The target is a polymerase nucleotidyl transferase domain-containing protein from Streptomyces.

Target sequence: MSNPQNGYLPPGDHLKTWEQVCTEYGTSKARRTLLADLRVVLLALRKLGVETVWLDGSFSTGKIRPGDIDVIYAPPTNADVWNWGLLSPHNRIKLKARCKIDLWPSTAHGVFVLGTPEQSIKSFMSTDRDGTPRGMLRLDLGGPL

Starting minibinder: QFNFYKHEDMLELVRRINREEGFGLSENTLELAAATKYVQFKGEKDLEKVIRAIKKLLKKVKQ

Every structure and binding effect described here is computed rather than measured, so however believable, each remains a prediction.

What does T29N do in the binder's second helix? It raises predicted affinity. Threonine and asparagine both lie against the target's W84, so the local contact doesn't explain the gain. Farther along, the binder's K42 picks up packing against target D37, which may reflect a small shift in how the binder sits. This mutant becomes the template, the design on which further mutations are made.

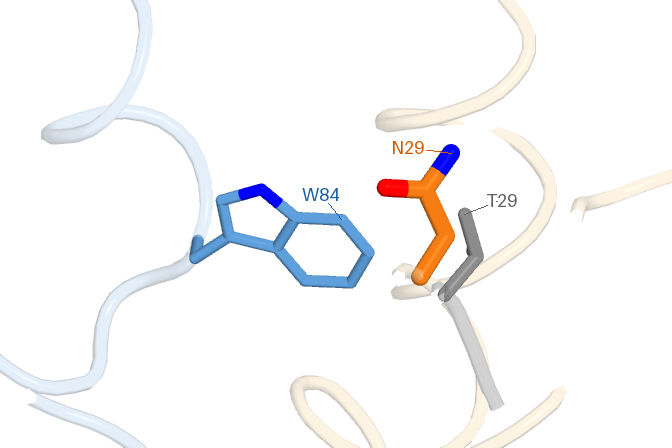
T29N beside target W84, with the old side chain in gray, the new one in orange and target residues in blue. Throughout, dashed lines are the polar contacts of just the one model drawn; the discussion ignores those that don't recur across predictions.

How does T36K, in the same helix, fare? It ranks far worse. The threonine only grazes target W84, G85, L86 and N91, and with lysine the binder has no reliable placement on the target. A long, charged side chain may be hard to fit where a small one sat.

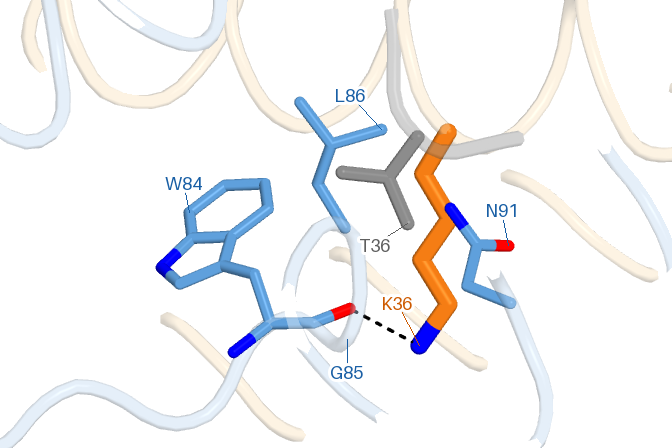
T36K with target W84, G85, L86 and N91.

What happens with Q40R, also in the second helix? Predicted affinity is lower. The binder's glutamine hydrogen bonds to target N91 and rests against K94. Arginine gives up both to pack and hydrogen bond with target H90, though the backbone hydrogen bond to R98 survives.

Nearby, binder T36 gains contact with target L86, but V39 loses its packing with target C99, and K42 its packing with target D37. The longer side chain seems to reach a new partner at the expense of the surrounding fit.

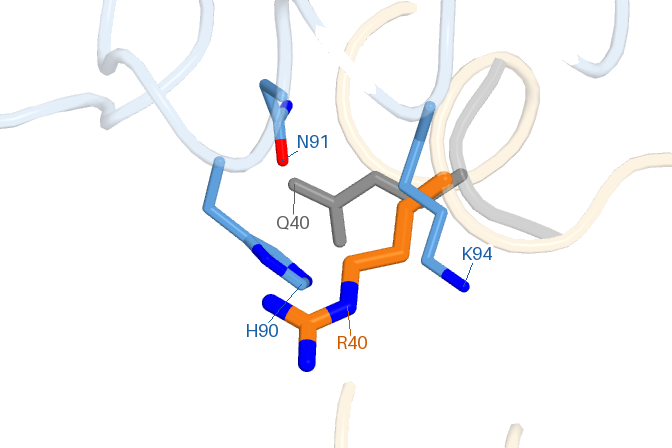
Q40R with target H90, N91 and K94.

And E31R, earlier in that helix? This mutant ranks far below the template. The binder's glutamate lies along target K47 and forms a salt bridge with it, whereas the arginine version yields no trustworthy complex. The likely reason is that an attraction between opposite charges has become a repulsion between two positive ones.

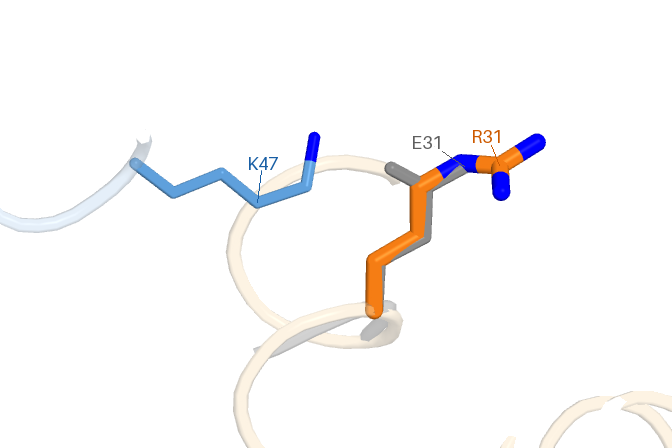
E31R, laid onto the template's pose, with target K47.

What comes of F41I, at the end of the second helix? Predicted affinity falls sharply. The phenylalanine only brushes target R98, yet with isoleucine the binder's position becomes uncertain. So light a contact doesn't account for the result. The ring may instead support the binder's own structure, a job that a smaller, branched side chain could do poorly.

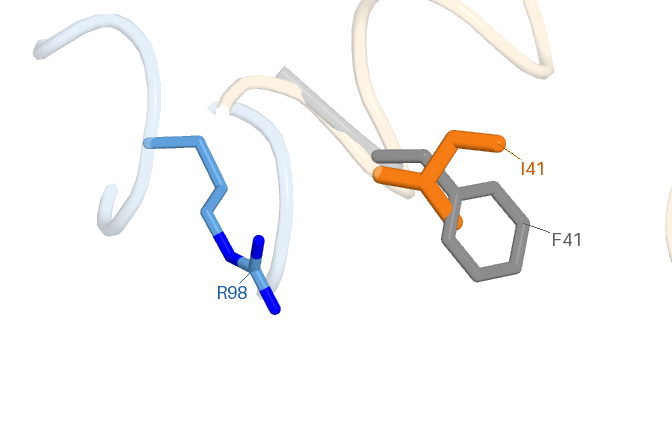
F41I near target R98.

What about Y38D, in the same helix? The ranking is much worse. The binder's tyrosine hydrogen bonds to target D37 and packs against both D37 and V40, while the aspartate mutant has no dependable docked structure. Aspartate lacks the ring and the reach that probably make those contacts possible, and it may also repel the target's D37.

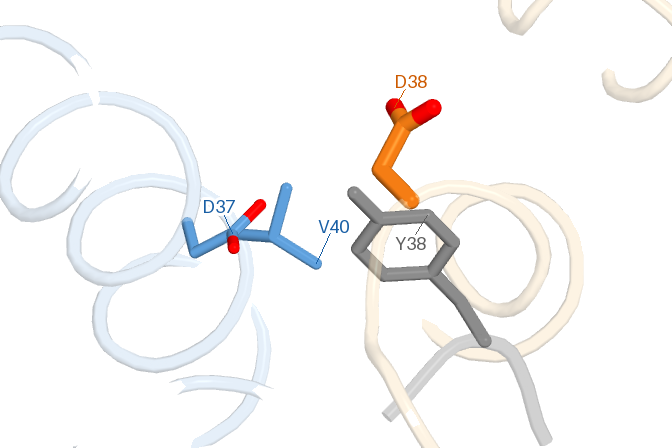
Y38D, laid onto the template's pose, with target D37 and V40.

How does K42F play out in the loop after the second helix? Predicted affinity is far lower. The binder's lysine forms a salt bridge with target D37, lies against D37 and R98, and hydrogen bonds to R98 through the backbone. With phenylalanine, no convincing binding arrangement emerges. An uncharged ring cannot pair with an aspartate, and its rigid bulk may also disturb the loop.

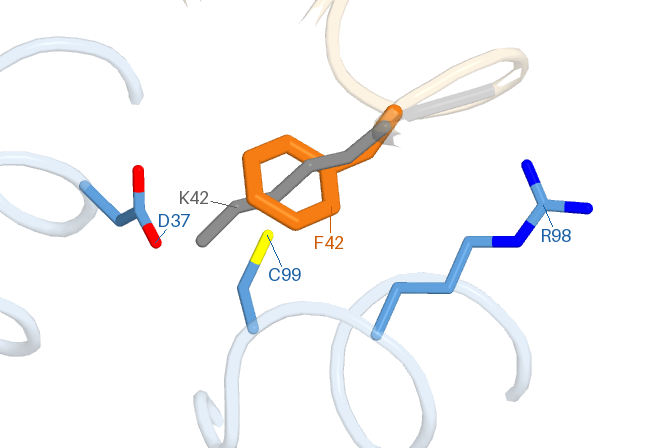
K42F with target D37, R98 and C99.

What does H7F do in the binder's first helix? It ranks better. Both rings sit against target V40, so the partner is unchanged. Valine offers only a nonpolar side chain, which plausibly suits phenylalanine more than the polar histidine. The template now carries H7F+T29N.

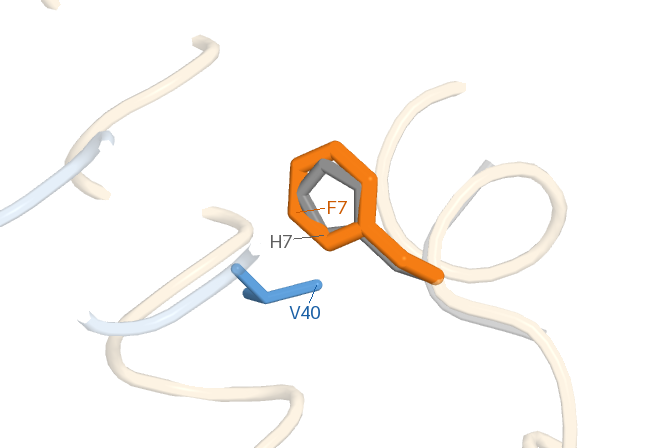
H7F next to target V40.

What is the effect of E31I, back in the second helix? Predicted affinity goes down. Isoleucine still touches target K47 but cannot form the salt bridge. Elsewhere, binder V39 trades contact with target C99 for K94, and binder K42 loses its packing with target D37 and its backbone hydrogen bond to R98.

Set beside E31R, this suggests that charge matters at binder position 31: negative does best, neutral worse and positive worse still.

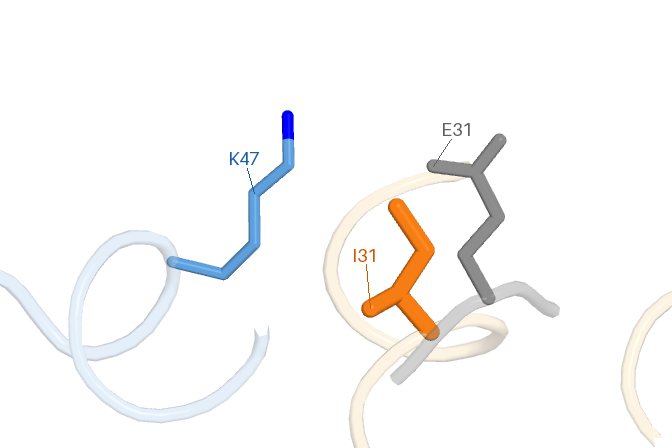
E31I against target K47.

Where does N28Q, near the start of that helix, land? It ranks below the template. The binder's asparagine packs against target K47 and hydrogen bonds to it. Glutamine keeps the packing, but its hydrogen bond goes to the backbone of K47. The amide group is the same, so the extra carbon probably places it less favorably.

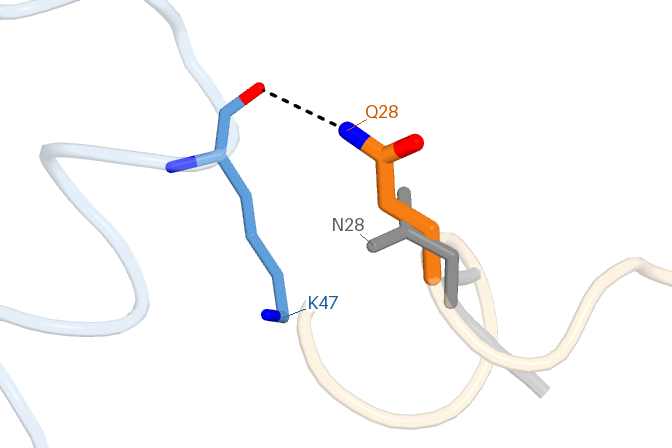
N28Q with target K47.

How does F7L compare, in the first helix? Predicted affinity is about the same. Leucine covers target V40 as phenylalanine does, and although binder Y38 loses its packing with target D37, there is no clear net cost. Position 7 appears to want a nonpolar side chain, whether aromatic or not. The template keeps F7.

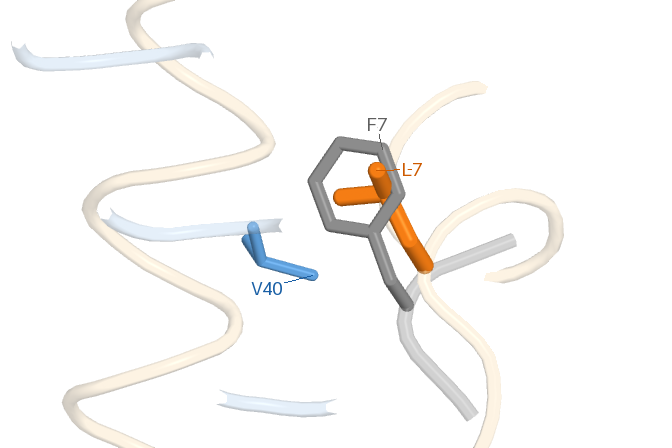
F7L next to target V40.

What follows from T36L in the second helix? The mutant ranks far worse. Leucine makes fuller contact with target G85, L86 and N91 than the threonine did. However, binder E44 loses its salt bridge with target R98, and binder K60 comes away from target N83.

Since both lysine and leucine do poorly here, size is a likely culprit. Extra bulk may wedge the two proteins apart, so that new local contacts cost others farther off.

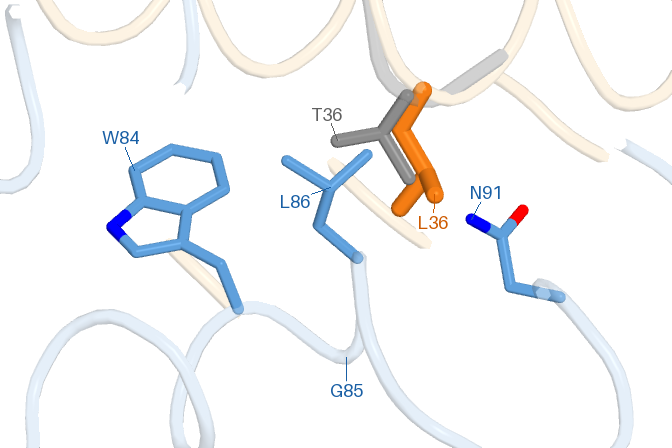
T36L with target W84, G85, L86 and N91.

What about V39T, a turn farther along? Predicted affinity is far higher. The binder's valine nestles against target L95 and C99. Threonine keeps the L95 contact, lets go of C99 and adds a hydrogen bond to target N91.

The two side chains have nearly the same shape, with a hydroxyl replacing a methyl. That probably lets threonine satisfy a polar neighbor without needing more room. The template becomes H7F+T29N+V39T.

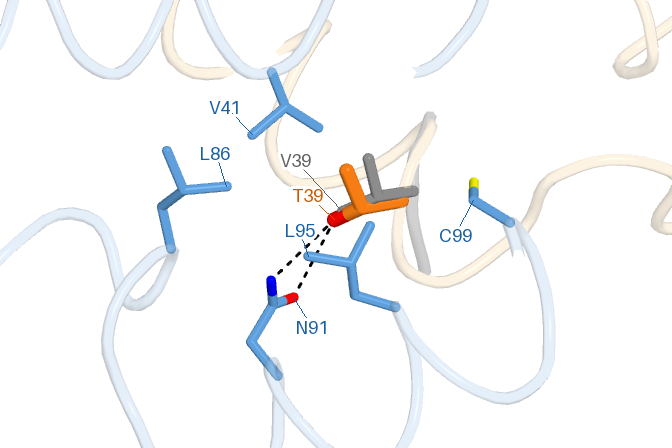
V39T among target V41, L86, N91, L95 and C99.

How does L32E do in the middle of the second helix? It ranks much worse. The binder's leucine fits among target A44, K47, L48 and W84, and the glutamate mutant cannot be placed on the target with any certainty. Despite the nearby lysine, this patch is mostly nonpolar, and burying a charge in it is probably costly.

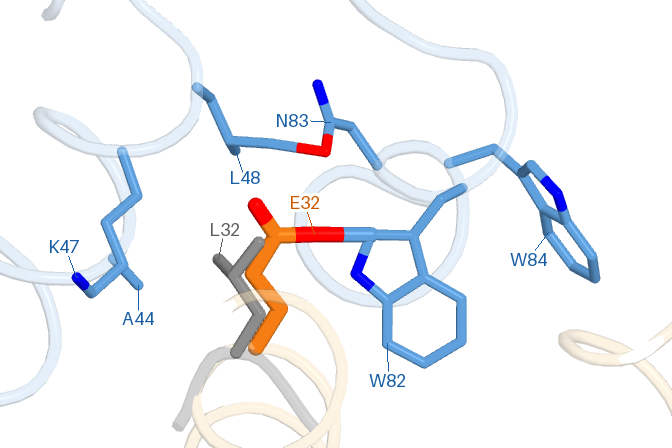
L32E with target A44, K47, L48, W82, N83 and W84.

What does V61T do in the binder's third helix? Predicted affinity drops steeply. Threonine still meets target W84, as valine does, but the neighboring binder K60 loses contact with target N83. This is the same substitution as V39T in different surroundings. Here the hydroxyl gains no hydrogen bond to the target, so it likely just makes the surface facing the tryptophan more polar.

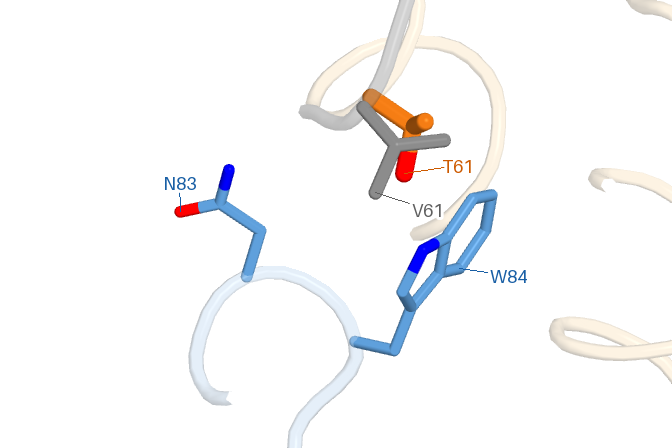
V61T with target N83 and W84.

And Y38N, in the second helix? It ranks far worse than the template. Tyrosine's hydrogen bond to target D37 and its packing with D37 and V40 give way to a complex too uncertain to interpret. Asparagine is neutral and can donate hydrogen bonds, so charge alone is unlikely to explain the Y38D result. Both replacements are short and lack the ring, which points to tyrosine's size and reach.

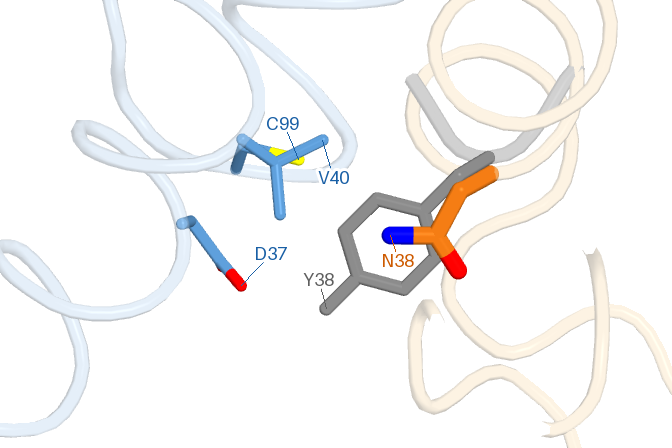
Y38N, laid onto the template's pose, with target D37, V40 and C99.

The best design overall is H7F+T29N+V39T, with a predicted affinity far higher than the starting binder's and a confidently modelled interface.

Final sequence: QFNFYKFEDMLELVRRINREEGFGLSENNLELAAATKYTQFKGEKDLEKVIRAIKKLLKKVKQ

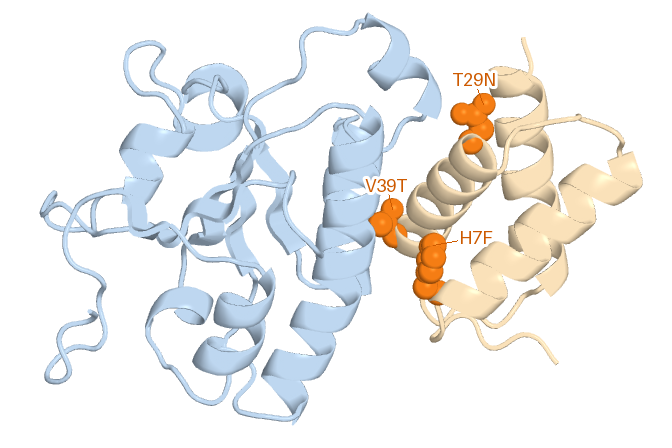
The whole final complex, with the target in pale blue, the binder in pale orange and the side chains that differ from the start as orange spheres.

So what does this target want from a binder? The predictions favor an interface carried mainly by the binder's second helix and the loop after it, with nonpolar side chains on the target's nonpolar patches. Binder L32 fits among target A44, L48 and W84, binder V61 joins L57 against W84, and phenylalanine or leucine at binder position 7 covers target V40. At binder position 29, also beside W84, asparagine is preferred to threonine for reasons that remain unclear.

The polar contacts call for the right charge and length. Target K47 is best served by binder E31 and N28, and target D37 by binder Y38 and K42. Target N91 takes hydrogen bonds from binder T39 and Q40. Target R98 is held by backbone hydrogen bonds with binder Q40 and K42 and a salt bridge with binder E44.

On the binder, the predictions argue against a charge at 32, a polar group at 61, losing the charge at 31 or 42, short replacements for Y38, and longer side chains at 28 or 40. They also favor keeping position 36 small and F41 in place, even though both make only slight contact with the target.